Mutating a nanobody against a Pseudomonas tetratricopeptide repeat protein

The surface this nanobody covers on its target, a tetratricopeptide repeat protein from Pseudomonas, is made of several helices and adjoining loops, with a mix of hydrophobic, polar and charged side chains. All structures and outcomes here are computed, and none comes from a binding measurement.

Target sequence: MTTKLKIARNHLEHGRLSSALKILKPLSEAGNAEAMFLHSTFSIAKTENDEEFDSRRLTLLKKSADLGFPEAIYELAVCYDTGDLVDQDQEHAAKLFEKACIGGFPHAEFMHGLNLYYGYHGITRDENAGLKLIRRAQEAGVPEAHEFLEKIS

Starting nanobody: QVQLQESGGGLVQAGDSLRLSCAASGRPISRYAMGWFRQAPGKEREFVAASNGDNNYADSVKGRFTISRNNAKNTVYLQMNSLKPEDTAVYYCVAAHRTIFGYVSSEESYLYWGQGTQVTVSS

A model of the two together, with the target as the first chain:
Amino acid sequence: MTTKLKIARNHLEHGRLSSALKILKPLSEAGNAEAMFLHSTFSIAKTENDEEFDSRRLTLLKKSADLGFPEAIYELAVCYDTGDLVDQDQEHAAKLFEKACIGGFPHAEFMHGLNLYYGYHGITRDENAGLKLIRRAQEAGVPEAHEFLEKIS
Amino acid sequence: QVQLQESGGGLVQAGDSLRLSCAASGRPISRYAMGWFRQAPGKEREFVAASNGDNNYADSVKGRFTISRNNAKNTVYLQMNSLKPEDTAVYYCVAAHRTIFGYVSSEESYLYWGQGTQVTVSS
């Protein structure tokens, strides 16, 4: 299972979309949350139009997020934060960033950390908890976390 | 849907420079990885350059060609310097969704293709 997903990611990184789909489609149909997420990230030419892709992407992101896959929860949060694929709802986005943060996704640690630091979008301000998360995100290699910590030092 | 229209092709001499433009309509190019492919007579299409966060180039054009974009004008450019006769080809503007992973040199990544513009480099 994990080896197949690593191979599929390698195919995606090299633009071998048909090869990735051969691995991802049966796994996604069998309920694998990471496979659903990975399939949500691409479309193969001449197989669907933009509207069909947008609909499938949102469906797969929601299913993957409902199964608890943190990267999908994070990407769905970004959709709500920006109004991409869904109507904008930054308070709902903040709750999803927190959920993805609990699931250990580093960019979500940064986003939730910022919301805590400033008290944004319905999150009760807790500056010390926010900084702790932002430092974790920096340690995990999130460039924006490094930049933020440099700015406030 | 995105429609792509190339311009700026023509006949030039070896060593000359040429700038291709690709005007996009229908959707903002900020949603897409944008790129260029070319097809020389009797040859298969080949990757030239792509802009998808970072810029990527085929080895044969590195250091000579530069891809750029202006999201406000919804336009992608290919600046081609130090042109050689082997650069003679039809050049195609291409677009893929920005949500794809990895390197975007694969033809099957690209959903939308322009009609092409001819570049001819004489010796």
């Amino acid at each position: 299972m994990t080896t197949k997903l690593k191979i599929a990611r390698n195919h995606l990184e090299h633009g071998r979309l048909s090869s990735a789909l051969k691995i991802l489609k049966p796994l996604s149909e069998a309920g694998n949350a990471e496979a659903m997420f990975l399939h949500s990230t691409f479309s193969i030419a001449k197989t669907e139009n933009d509207e069909e892709f947008d609909s499938r992407r949102l469906t797969l992101l929601k299913k993957s997020a409902d199964l608890g896959f943190p990267e999908a929860i994070y990407e769905l949060a970004v959709c709500y934060d920006t109004g991409d694929l869904v109507d904008q709802d930054q308070e709902h986005a903040a709750k999803l960033f927190e959920k993805a943060c609990i699931g250990g996704f580093p960019h979500a640690e940064f986003m939730h950390g910022l919301n805590l630091y400033y008290g944004y979008h319905g999150i009760t301000r807790d500056e010390n908890a926010g900084l702790k998360l932002i430092r974790r995100a920096q340690e995990a290699g999130v460039p924006e976390a490094h930049e933020f910590l440099e700015k406030i030092s | 849907q995105v429609q792509l229209q190339e311009s700026g092709g023509g006949l030039v001499q070896a060593g000359d420079s040429l700038r291709l433009s690709c005007a996009a309509s229908g959707r903002p190019i900020s949603r897409y990885a944008m790129g260029w492919f070319r097809q020389a007579p009797g040859k298969e299409r080949e990757f030239v350059a792509a802009s998808n966060g970072d810029n990527n180039y085929a080895d044969s054009v590195k250091g000579r060609f530069t891809i750029s974009r202006n999201n406000a004008k919804n336009t992608v450019y290919l600046q081609m310097n130090s042109l050689k006769p082997e650069d003679t080809a039809v050049y195609y503007c291409v677009a893929a969704h920005r949500t794809i992973f990895g390197y975007v040199s694969s033809e099957e990544s690209y959903l939308y293709w322009g009609q092409g513009t001819q570049v001819t480099v004489s010796s």

Numbering runs sequentially along each chain, with no antibody scheme. Each variant is compared with the parent, meaning the best design so far. The starting nanobody has no reliably modelled position on the target.

Should Y103N be adopted in CDR3, the target is predicted to be held about equally tightly. Neither the tyrosine nor the asparagine version docks convincingly, so there are no contacts to interpret. The parent stays.

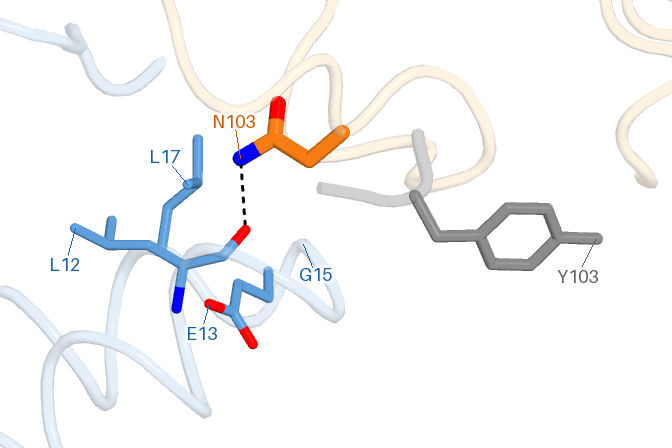
Y103N near target Leu12, Glu13, Gly15 and Leu17, with the old side chain gray, the new one orange and the target's residues blue. These views use one predicted model apiece and draw its polar contacts as dashes; the discussion ignores those that don't recur across predictions.

The CDR3 pair G102I and S109T seems to hurt predicted binding. Both add branched side chains that could restrict the loop, but the pose remains uncertain and neither can be blamed individually. Both are dropped.

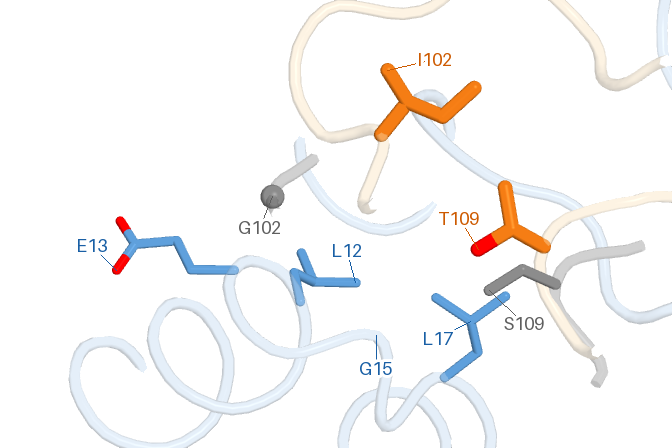
G102I and S109T with target Leu12, Glu13, Gly15 and Leu17.

If E108M is introduced in CDR3, the computed verdict is weaker binding. A carboxylate gives way to a hydrophobic side chain, though without a dependable pose there is no telling what is lost. Glu108 stays.

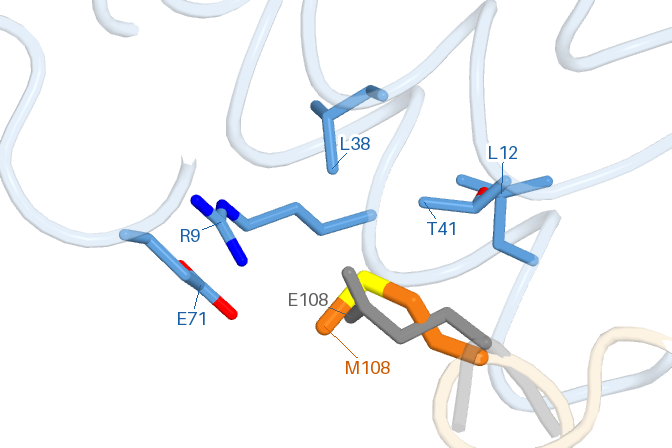
E108M, with the old binder laid onto the new pose, near target Arg9, Leu12, Leu38, Thr41 and Glu71.

When you put G102K and S109A into the binder, predicted affinity rises. The nanobody now settles into a credible pose, with Lys102 grazing target Glu13 and Ala109 lightly touching target Leu17 and Ser43. Such faint contacts hardly explain the gain. Replacing a flexible glycine may steady CDR3, and alanine may suit the nearby leucine, but this variant cannot separate the two. Both mutations enter the parent.

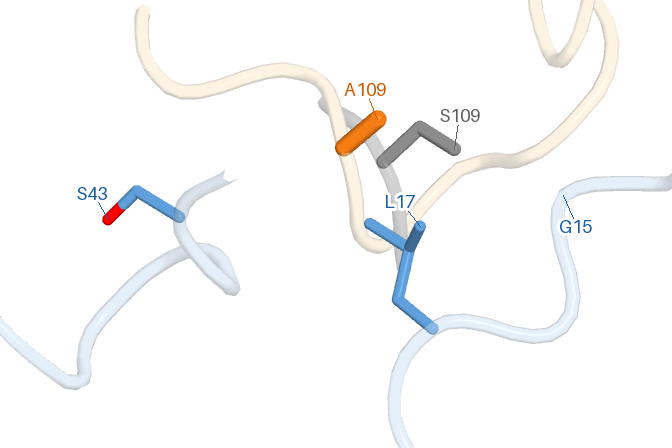
S109A with target Gly15, Leu17 and Ser43.

Made on this new parent, the Y103N variant keeps roughly the same modelled binding strength. Tyr103 lies against target Leu12, Gly15, Leu17 and Phe42, whereas the smaller asparagine rests on His14. Giving up the ring's contacts costs surprisingly little, which suggests that they are not essential. Tyr103 is retained.

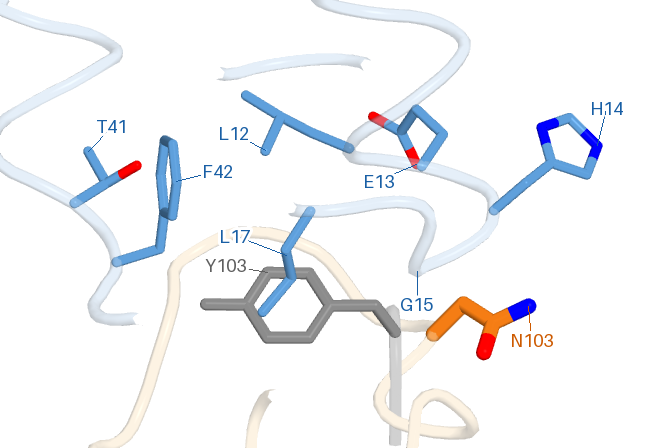
Y103N with target Leu12, Glu13, His14, Gly15, Leu17, Thr41 and Phe42.

Should R31H in CDR1 and S106D in CDR3 be adopted together, the target is expected to be held far more weakly. In the parent, Arg31 forms salt bridges with target Asp54 and Asp84, while Ser106 sits against target Gly15 and hydrogen bonds to its backbone. The variant no longer docks reliably. Histidine is shorter than arginine and mostly neutral, and aspartate normally cannot donate a hydrogen bond, so either could be responsible. Neither is kept.

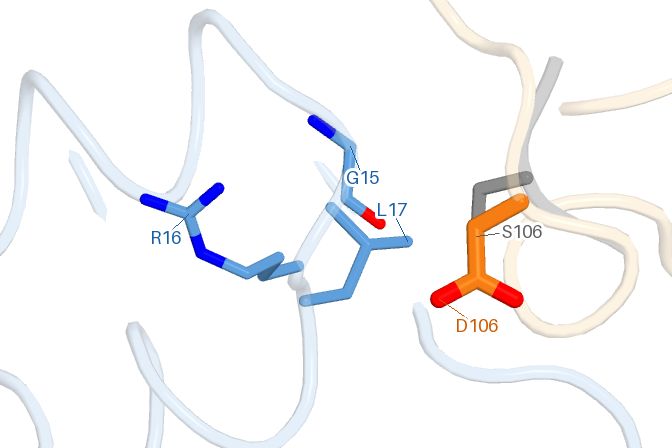
S106D with target Gly15, Arg16 and Leu17.

S106Q on its own seems to hurt binding in the prediction. Glutamine still touches target Gly15 but loses serine's hydrogen bond to it, and the backbone hydrogen bond between binder Glu108 and target Ala45 also disappears. A longer side chain probably cannot bond at such close range and shifts the neighboring stretch of loop. Ser106 stays.

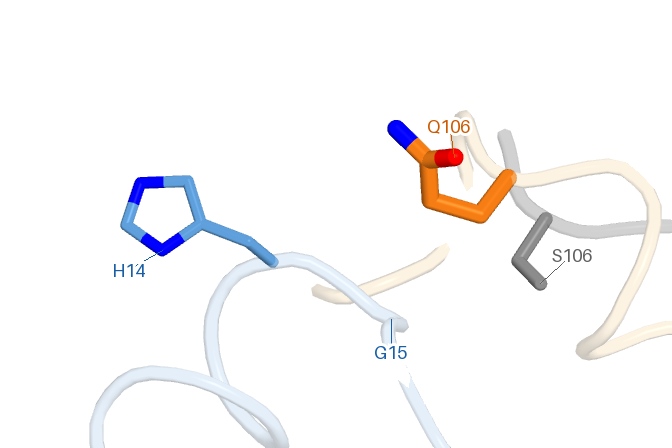
S106Q with target His14 and Gly15.

If F101A is introduced in CDR3, predicted binding is impaired. Phe101 nestles against target Leu12, Glu13 and Leu38, and with alanine the pose becomes uncertain. The ring likely acts as a hydrophobic anchor, covering two leucines that a methyl group cannot span. The parent keeps it.

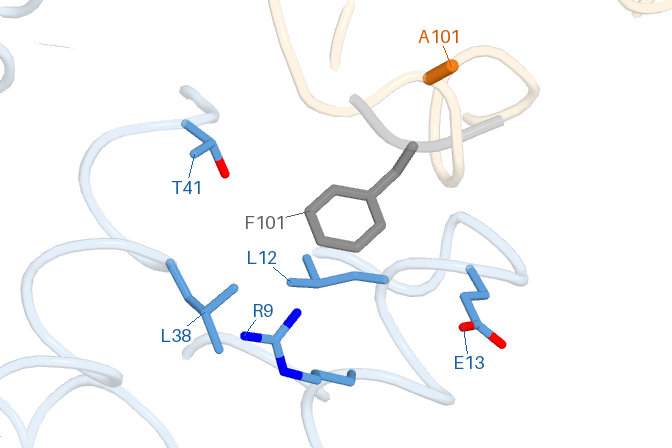
F101A with target Arg9, Leu12, Glu13, Leu38 and Thr41.

When you put R27Y into CDR1, computed affinity falls. Arg27 lies along target Asp50 and forms salt bridges with both Asp50 and Asp54, while tyrosine only brushes Asp50. This acidic patch appears to value a positive charge over an aromatic surface, and the mutation is discarded.

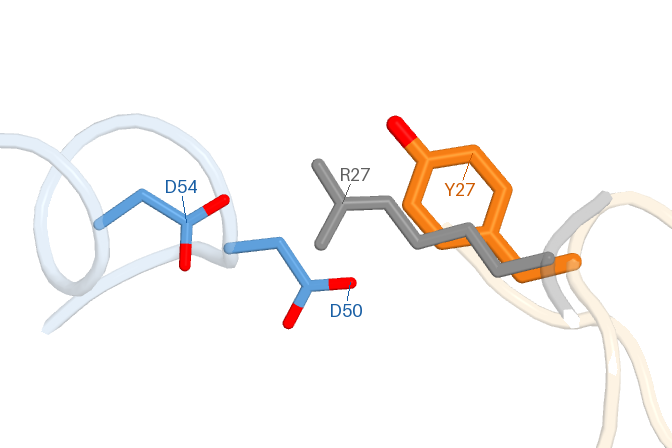
R27Y with target Asp50 and Asp54.

The Y112L variant, at the end of CDR3, loses predicted strength against the parent. Tyr112 both contacts target Asp50 and hydrogen bonds to it, and the leucine version has no trustworthy pose. Leucine offers nothing polar to a carboxylate, which plausibly accounts for the loss. It is not carried forward.

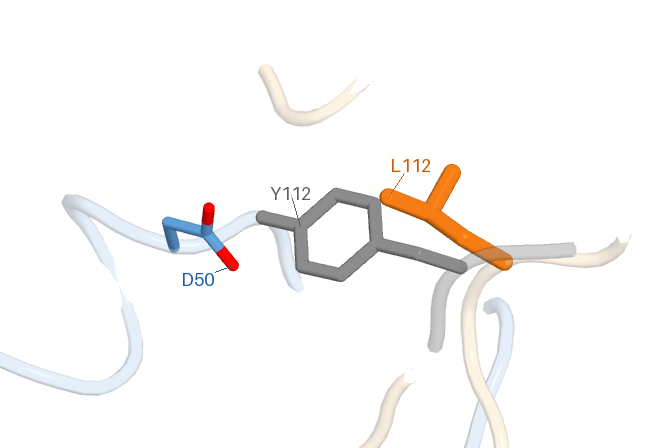
Y112L with target Asp50.

Should H97D be adopted in CDR3, the model has the target held much more weakly. His97 hydrogen bonds to target Asp50 and leans on Phe53, and with aspartate a well-defined complex is lost. The likely cost is twofold: the ring is gone, and a negative charge now faces another one. His97 stays.

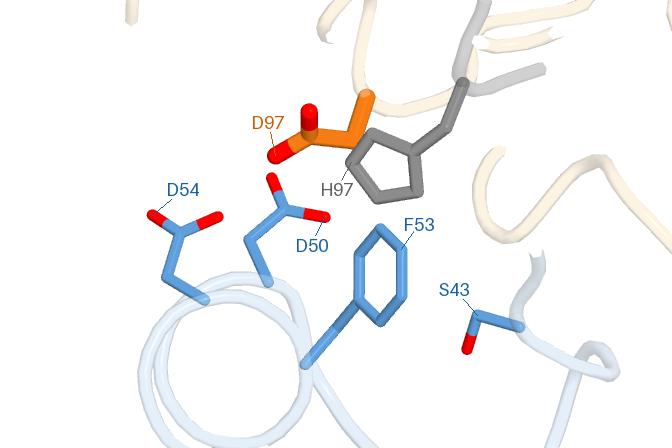
H97D with target Ser43, Asp50, Phe53 and Asp54.

R31M combined with E108R seems to hurt predicted binding severely. Methionine cannot make Arg31's salt bridges to target Asp54 and Asp84. Glu108, meanwhile, sits against target Leu17 and hydrogen bonds to the backbone of Leu17 and Ser18, to the Ser18 side chain and, through its own backbone, to Ala45. Arginine's donor groups are a poor substitute for a carboxylate that accepts hydrogen bonds. The variant cannot be placed with confidence and is dropped, with the blame unassigned between the two mutations.

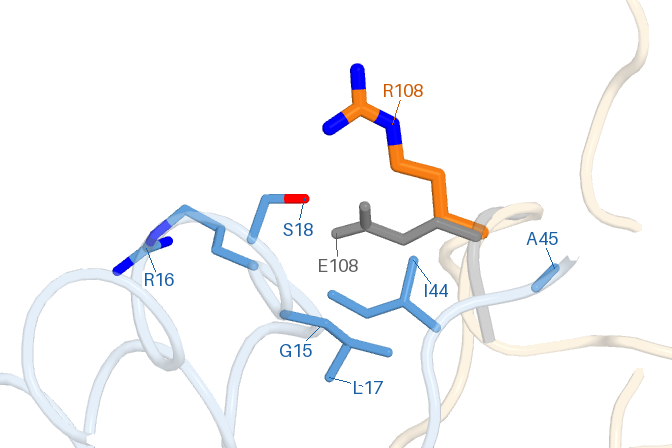
E108R, with the variant laid onto the earlier design's pose, near target Gly15, Arg16, Leu17, Ser18, Ile44 and Ala45.

If Y110F is introduced in CDR3, the computed verdict is essentially no change. Either ring makes only glancing contact with target Ala45, so the hydroxyl apparently does little at the interface. The parent is unchanged.

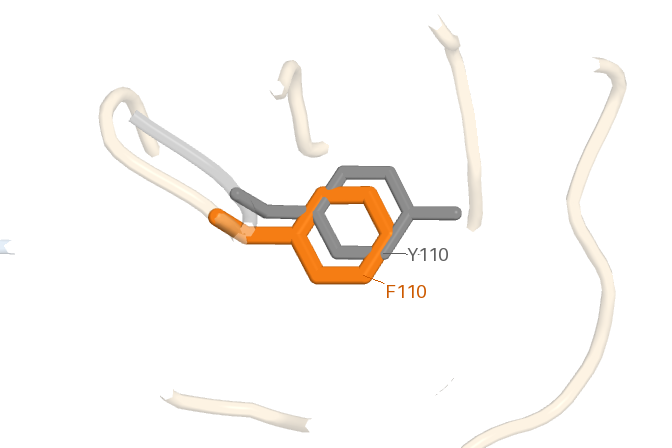
Y110F, with no target residue close enough to be drawn.

When you put Y112H into the binder, modelled affinity rises. Histidine preserves both the packing and the hydrogen bond with target Asp50. Nearby, binder His97 gains contact with Asp50, and binder Leu111 with target Ser43. The smaller ring may let its neighbors settle closer while still supplying the polar group that leucine lacks. His112 joins the parent.

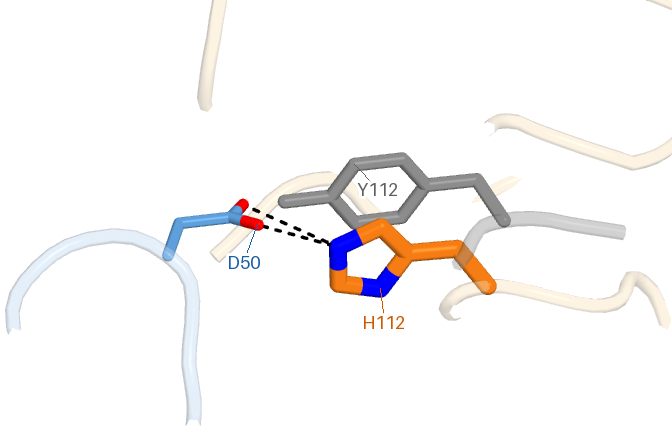
Y112H with target Asp50.

The R98L variant, in CDR3, gains a great deal of predicted strength over the parent. Arg98 only skims target Thr41, and leucine lightly touches Leu17, Thr41 and Phe42. More happens elsewhere: binder His97 gains packing and a backbone-to-backbone hydrogen bond with target Ser43, and binder Gln1 hydrogen bonds to the backbone of Asp50. In exchange, His97 stops packing against Asp50, binder Phe101 leaves Thr41, and binder Tyr103 leaves Leu17. Leucine's own contacts are too light to explain so much, but removing a long, charged side chain beside a hydrophobic patch may let the loop seat better. Leu98 is kept.

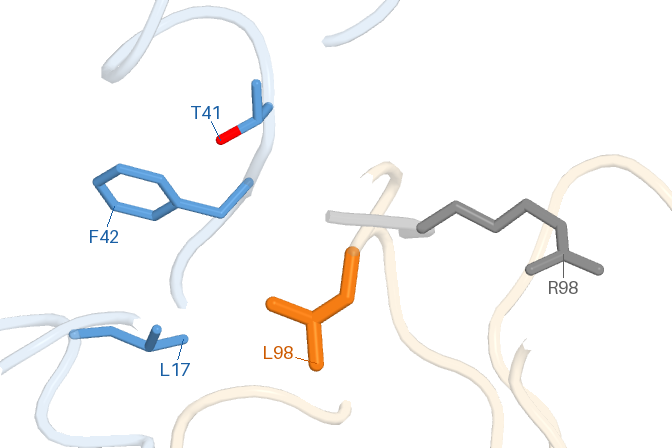
R98L, with the old binder laid onto the new pose, near target Leu17, Thr41 and Phe42.

Should A109S be adopted, restoring the original residue, the target is predicted to be held more weakly. Alanine grazes target Leu17 and Ser43, and serine does the same while also brushing Gly15, so the contacts do not explain the drop. A hydroxyl with no hydrogen bond partner may be unwelcome here. This does suggest that Ala109 contributes in its own right, and it stays.

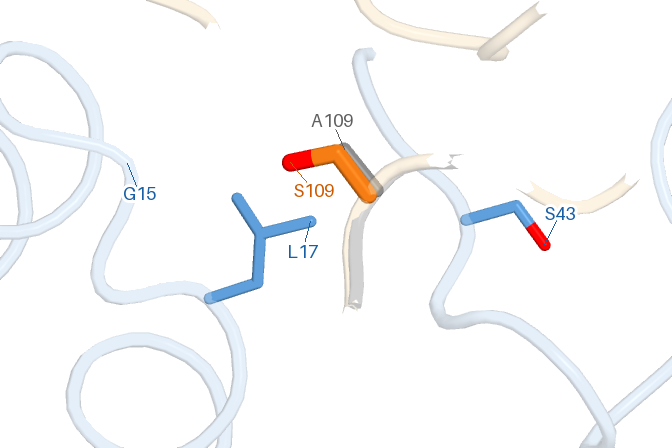
A109S with target Gly15, Leu17 and Ser43.

The best design overall carries R98L, G102K, S109A and Y112H, all in CDR3. It has a confidently modelled interface and is predicted to bind far better than the starting nanobody.

Its sequence: QVQLQESGGGLVQAGDSLRLSCAASGRPISRYAMGWFRQAPGKEREFVAASNGDNNYADSVKGRFTISRNNAKNTVYLQMNSLKPEDTAVYYCVAAHLTIFKYVSSEEAYLHWGQGTQVTVSS

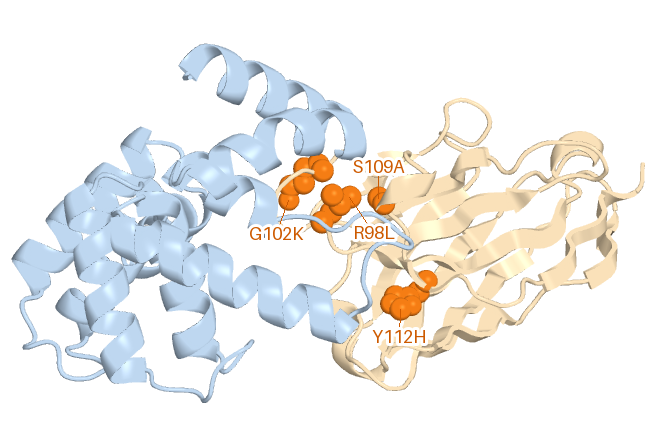
The whole final complex, with the target pale blue, the binder pale orange and the side chains that differ from the start as orange spheres.

So what do the predictions favor against this target? Its acidic patch of Asp50, Asp54 and Asp84 wants positive charges and hydrogen bond donors, supplied by binder Arg27, Arg31, Tyr32, His97 and His112. Avoid an acid at 97, a purely hydrophobic residue at 112, or trading away the charge at 27. The case for Arg31 is less direct, since it is only mutated alongside other positions.

The target's hydrophobic surface favors nonpolar partners: binder Phe101 on Leu12 and Leu38, the untested Ile100 on Phe37, and leucine in place of arginine at 98, beside Leu17 and Phe42. Alanine is preferred to serine at 109, while the separate value of Lys102 remains unknown.

Hydrogen bonds to the target's backbone complete the modelled interface, with binder His97 meeting Ser43, Thr99 meeting Thr41, Ser106 meeting Gly15, and Glu108 meeting Leu17, Ser18 and Ala45. The predictions favor keeping a short hydroxyl side chain at 106 and the carboxylate at 108. Binder positions 103 and 110 look more forgiving, at least for the substitutions tried.